Reshaping a minibinder against an acetyl-CoA carboxylase subunit

A phenylalanine on a target loop marked this site, with several binder side chains gathered around it. The target was the carboxyl transferase beta subunit of acetyl-coenzyme A carboxylase from Actinomycetes, and the binder was a 67-residue miniprotein. Structures and outcomes alike were computed, so no verdict came from an assay.

Target sequence: MSRITTDQLRHAVLDRGSFVSWDSEPLAVPVADSYARELAAARAATGADESVQTGEGRVFGRRVAVVACEFDFLGGSIGVAAAERITAAVERATAERLPLLASPSSGGTRMQEGTVAFLQMVKIAAAIQLHNQARLPYLVYLRHPTTGGVFASWGSLGHLTVAEPGALIGFLGHGSMSCSMATPSHPASKPPRIYGGMGSSTASLHWTGYDRCWIVR

Starting binder: MSKVEPLTKEELKKLFKEVKKNGEINFPKELVKEIKKKAKENGIDLKTFISLIIFLLLIYDFFFEKE

Computed backbone of the complex, before any changes:
Amino acid sequence: MSRITTDQLRHAVLDRGSFVSWDSEPLAVPVADSYARELAAARAATGADESVQTGEGRVFGRRVAVVACEFDFLGGSIGVAAAERITAAVERATAERLPLLASPSSGGTRMQEGTVAFLQMVKIAAAIQLHNQARLPYLVYLRHPTTGGVFASWGSLGHLTVAEPGALIGFLGHGSMSCSMATPSHPASKPPRIYGGMGSSTASLHWTGYDRCWIVR
Amino acid sequence: MSKVEPLTKEELKKLFKEVKKNGEINFPKELVKEIKKKAKENGIDLKTFISLIIFLLLIYDFFFEKE
Repeated sequence: MSRITTDQLRHAVLDRGSFVSWDSEPLAVPVADSYARELAAARAATGADESVQTGEGRVFGRRVAVVACEFDFLGGSIGVAAAERITAAVERATAERLPLLASPSSGGTRMQEGTVAFLQMVKIAAAIQLHNQARLPYLVYLRHPTTGGVFASWGSLGHLTVAEPGALIGFLGHGSMSCSMATPSHPASKPPRIYGGMGSSTASLHWTGYDRCWIVR
Repeated sequence: MSKVEPLTKEELKKLFKEVKKNGEINFPKELVKEIKKKAKENGIDLKTFISLIIFLLLIYDFFFEKE
């Protein structure tokens, strides 16, 4: 379960009052009646229209595009509508040359949509790859949980990555806790870190470049 | 306009200057009290809130890594 909401994340990270939603009506997907009822129930229970919210805000006065999962919406699962929303936001961030801030919290693909949902992760990963190739920042705050195709495709590609303490992070969702996998590539880099301790009034910052998780002490 | 804010921009910049000077963040005890208060006001547990502050500090360094 996510420990913080999308609203709490935005308030903690974005400049006050700077968030502007980019979201429009989710792409309509043909669905069986039972799945339509699940979607309606999720909307009623969460107040969200899909498992992801996108938009822009400012961080230190600089415009950033924002993509943040809503885990309470069907486990943050990514179906066609959510993936289209994510892809459009990433493509817009690239076109407008904005840093992209992503905060995943998801168990993976939306199983109600079958194998087509897997293809959506490929679209998202490709869009993020193009964003990174444009030399635009990709900044990631991983929330509990970030697993399965979401971690494999777009949750692990950050130039700068920090994880919520105690979050389940991993490939395939079987308790993998690794967020750090690459050697340093930036001159000012230090060894990667994953999660900090608790109760300490002091934190040490260590970062190793664009593709590392950070340990919060 | 009753939203509760985390640390202000000025507080974050002050912590960043300490990082550049010392190579690590040392939260003064007075600031730790304020961080605890703001974490509670935001409904976020202290460890998670500190990780968000660190995320912001790393973003600041990333955006303004020189000068």

That phenylalanine was the target's F60, surrounded by the binder's L12, L56, I59, Y60 and F64. The binder's third helix supplied most of the interface.

Round one, I54V with I59A, likely made a looser binder than the starting design. Both sat in the third helix. V54 picked up the target's L205, but where I59 had rested against the target's F60, L139 and L160, alanine only grazed the leucines. The lost hydrophobic bulk may have outweighed the gain.

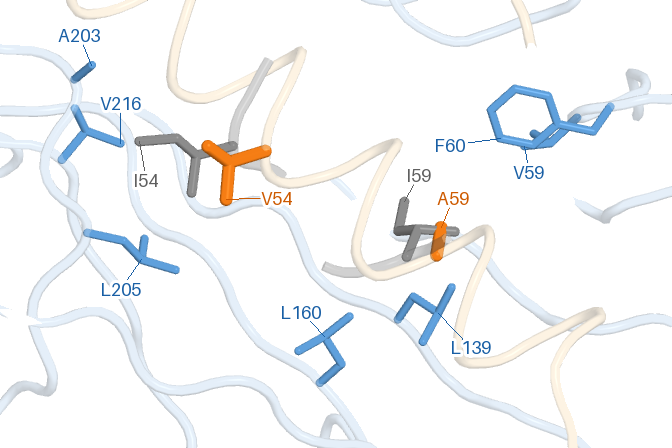
I59A and I54V near the target's F60, L139, L160 and L205, with old side chains gray, new ones orange and target residues blue. In every panel, a dashed line is a polar contact in that particular model; the text goes by what most predictions agree on, which may be fewer bonds.

Following P6V and K20Y in round two, predicted binding was enhanced. Neither loop position had held a steady contact. Y20 still had none, but V6 settled against the target's A12, a plausible hydrophobic gain. The binder also shifted, taking its F63 off the target's V64. This variant became the current lead.

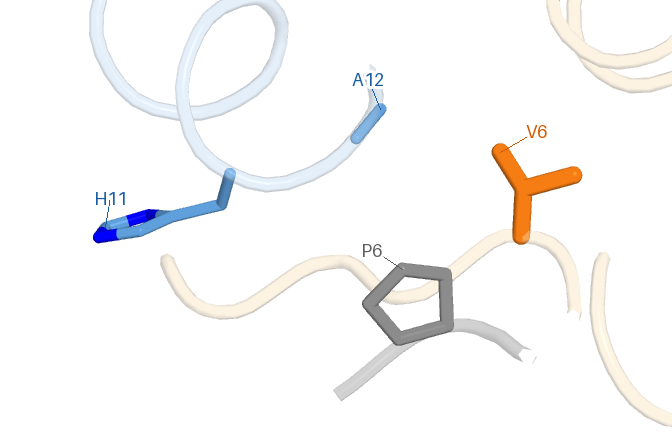
P6V beside the target's H11 and A12.

For round three, V6T with F62H, the computed binding verdict was much worse. No reliable binding arrangement emerged. V6 had touched the target's A12, and F62, in the third helix, its P137, L139 and H159. Both substitutions brought polarity to largely nonpolar contacts, so either could have been responsible.

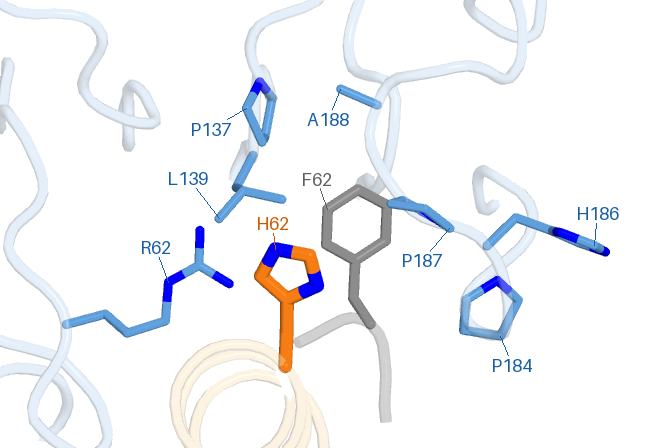
F62H, overlaid on the earlier pose, near the target's R62, P137 and L139.

In round four, K29R and F55M strongly disfavored modelled binding, leaving the binder's placement uncertain. K29, in the second helix, had no steady partner. F55, in the third, had nestled among the target's V13, L101, L139, V140, Y141 and V162. A flexible methionine probably filled that pocket less well than a broad ring.

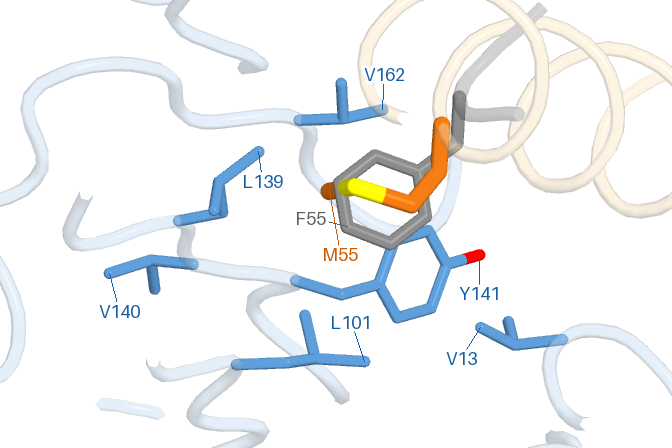
F55M among the target's V13, L101, L139, V140, Y141 and V162.

After S2I and N26Q in round five, the binder was expected to hold less tightly than the current lead. Neither loop position engaged the target consistently, before or after. The binder moved and its K9 left the target's F60, but the contacts did not reveal why.

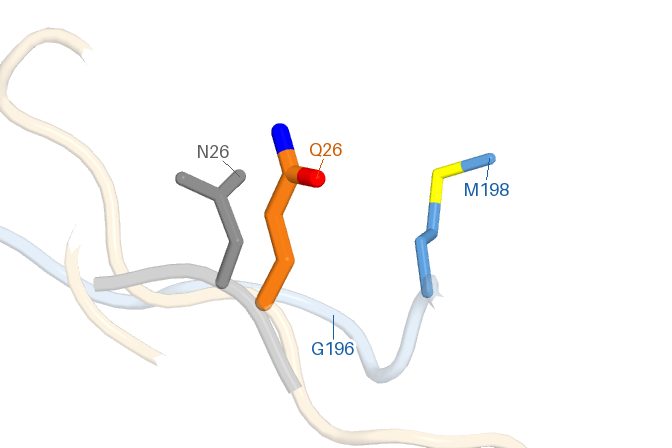
N26Q near the target's G196 and M198, with the old binder overlaid on the new pose.

Round six, L52I with F62P, likely made a far looser binder, and no dependable pose was found. L52, in the third helix, had lain against the target's I4 and Y141, where isoleucine's branching near the backbone may have fitted poorly. Proline removed the binder's F62 ring and may also have distorted the helix.

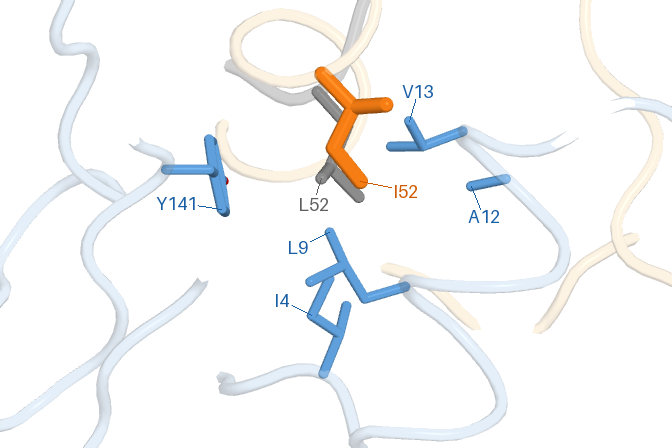
L52I near the target's I4, L9 and Y141.

Following F55Y and L56Y in round seven, predicted binding was sharply reduced, and the binder could not be placed with confidence. One substitution added a hydroxyl to the ring in the hydrophobic pocket. The other put a larger side chain where L56 had met the target's V13 and F60. Buried polarity and crowding were both plausible causes.

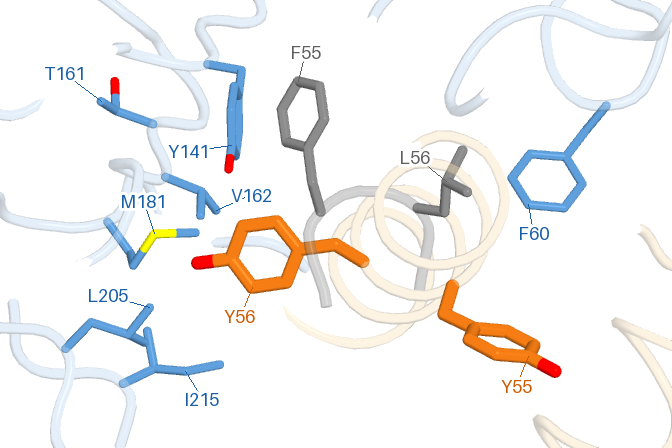
F55Y and L56Y, overlaid on the earlier pose, near the target's F60, Y141 and V162.

For round eight, E5R with V32A, the computed verdict was weaker binding. R5, on a loop, formed a salt bridge with the target's D15, and a shift brought the binder's L52 onto the target's A12. In the second helix, however, alanine lost V32's contacts with the target's Y210 and D211. The new charge pair apparently could not compensate.

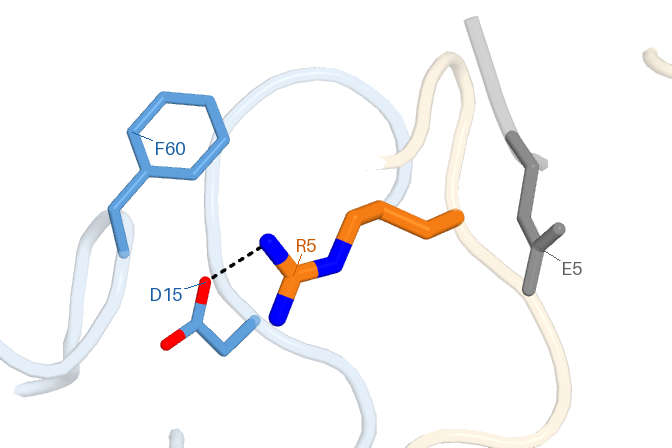
E5R near the target's D15 and F60, with the old binder overlaid on the new pose.

In round nine, L52K and K66Q weighed heavily against modelled binding, and no trustworthy complex resulted. K66, in the binder's tail, had lacked a stable contact. Suspicion therefore fell on position 52, where a charge replaced the leucine beside the target's I4 and Y141.

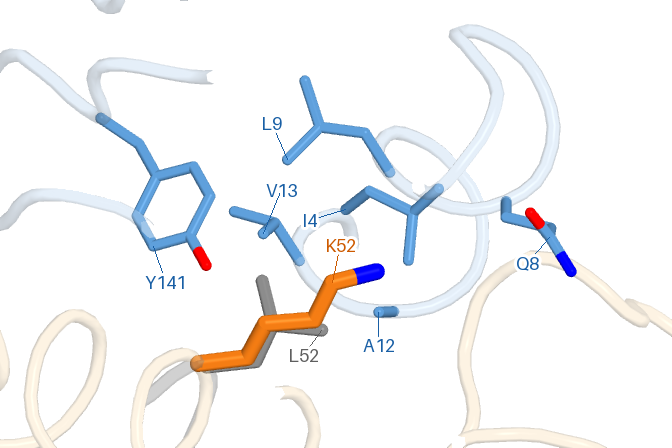
L52K, overlaid on the earlier pose, near the target's I4, V13 and Y141.

After I50F and E65Q in round ten, the binder was expected to hold more tightly. I50, in the third helix, had made no lasting contact, whereas phenylalanine reached the target's W207 and Y210. Position 65 stayed unengaged, so aromatic packing was the likelier explanation. Both substitutions joined the current lead.

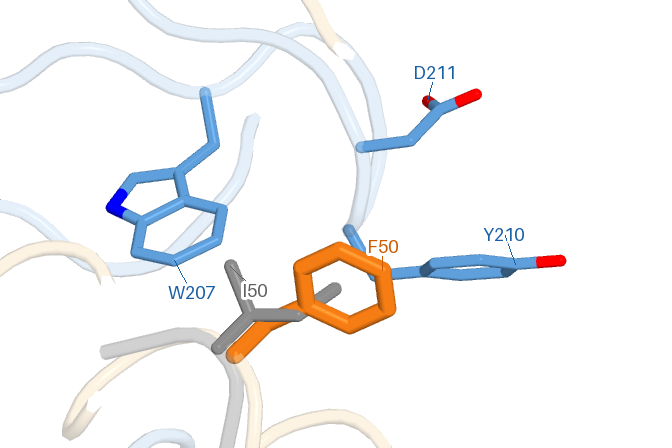
I50F beside the target's W207, Y210 and D211.

Round eleven, L46E with T48R, likely made a tighter binder. Both lay in the third helix. E46 gave up leucine's contact with the target's Y210. T48 had merely brushed the surface, but R48 formed a salt bridge with the target's E164, hydrogen-bonded to its S2 backbone and leaned on its I4. Arginine's reach and charge seemed well suited there. As the binder shifted, its S51 gained packing against the target's Y141, while its L52 and F55 lost the target's I4 and L160, respectively. Both substitutions were kept.

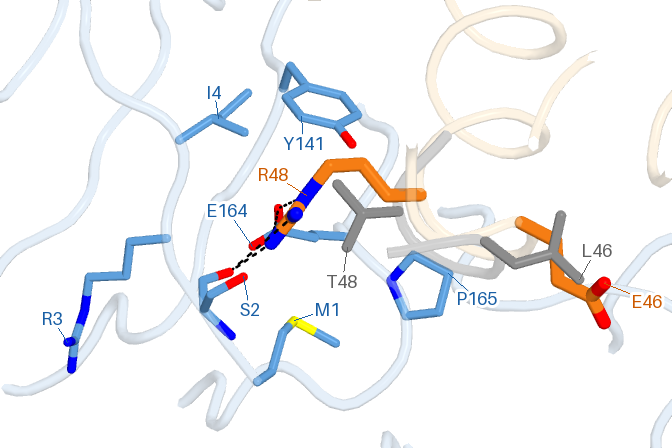
T48R and L46E, shown with the target's S2, I4 and E164.

Following L56F and I59Y in round twelve, predicted binding fell steeply, with no convincing pose. L56 had touched the target's V13 and F60, and I59 its F60 and L139. Aromatic rings may have been too bulky for spaces that aliphatic side chains already filled.

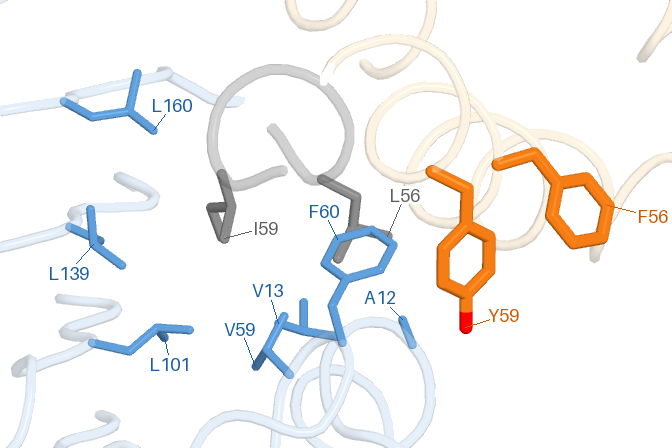
I59Y and L56F, overlaid on the earlier pose, near the target's V13, F60 and L139.

For round thirteen, V4I with R48Y, the computed binding verdict was worse. At loop position 4, isoleucine kept valine's contacts with the target's Q8 and A12. Y48 hydrogen-bonded to the target's R3 and lay against its I4, E164 and P165, and the shifted binder gained backbone hydrogen bonds to the target's C213 and I215. Losing arginine's salt bridge and backbone bond probably cost more than all this returned.

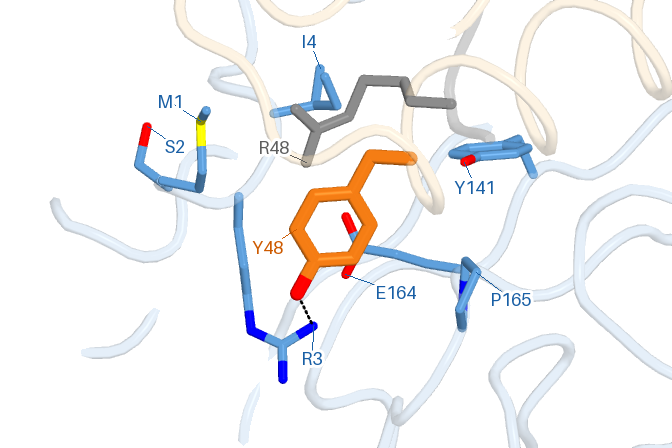
R48Y near the target's R3, I4, E164 and P165.

In round fourteen, I25V and F55A greatly disfavored modelled binding, leaving the geometry unresolved. I25, on a loop, had rested on the target's W214, and trimming it may have mattered. Alanine at 55 would also have left the hydrophobic pocket largely empty, probably the greater loss.

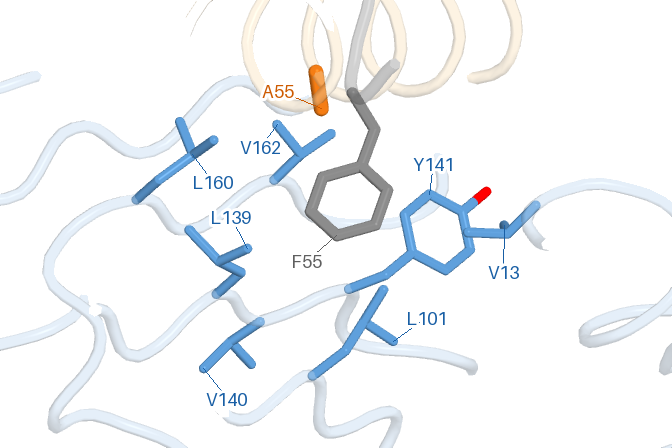
F55A among the target's V13, L101, L139, Y141 and V162.

After E24A and K47M in round fifteen, the binder was expected to hold less tightly. Loop residue E24 had only skimmed the target's W214, and alanine found no steady partner. In the third helix, M47 kept lysine's contact with the target's P165 and added its Y210 as the pose moved. These contacts did not explain the decline.

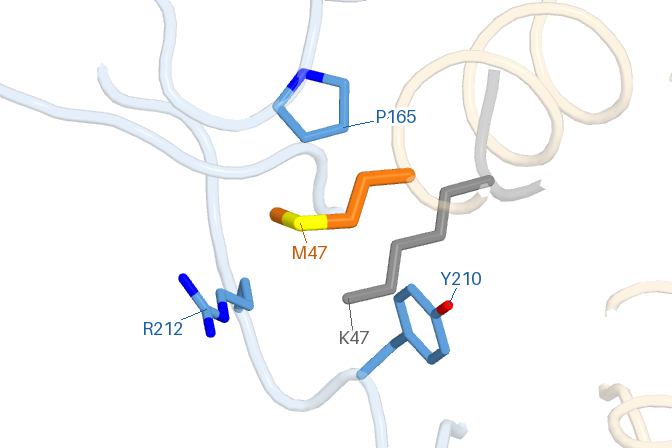
K47M near the target's P165, Y210 and R212.

The best design was therefore the one from round eleven, carrying P6V, K20Y, L46E, T48R, I50F and E65Q. It was predicted to bind far better than the start, with a confidently modelled interface.

Final binder: MSKVEVLTKEELKKLFKEVYKNGEINFPKELVKEIKKKAKENGIDEKRFFSLIIFLLLIYDFFFQKE

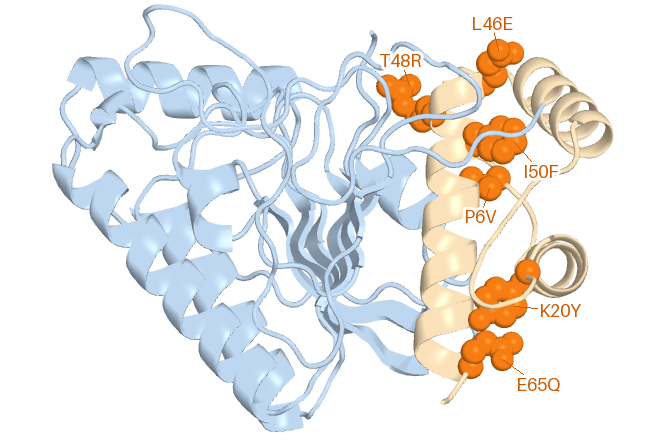
The final complex, with the target pale blue, the binder pale orange and side chains that differ from the start as orange spheres.

So what did this target want? The predictions favored a helix with a closely fitted hydrophobic face. The binder's F55 filled the pocket around the target's L101, L139 and Y141, with the binder's L52 alongside. Its aliphatic L56 and I59 met the target's F60, and its aromatic F62 and F63 covered the patch around the target's L139.

Around that core, the predictions favored a small hydrophobic residue at binder position 6 against the target's A12, and arginine at 48 reaching the target's E164. They also favored an aromatic ring at 50, although its partner in the final pose had become the target's M198. Since substitutions came in pairs, each of these preferences remained an inference.

They argued against shrinking or adding a hydroxyl to the binder's F55, putting rings at 56 and 59, cutting 59 to alanine, placing isoleucine or lysine at 52, and placing histidine or proline at 62. The predicted gains came from keeping the core side chains and adding contacts at their edges.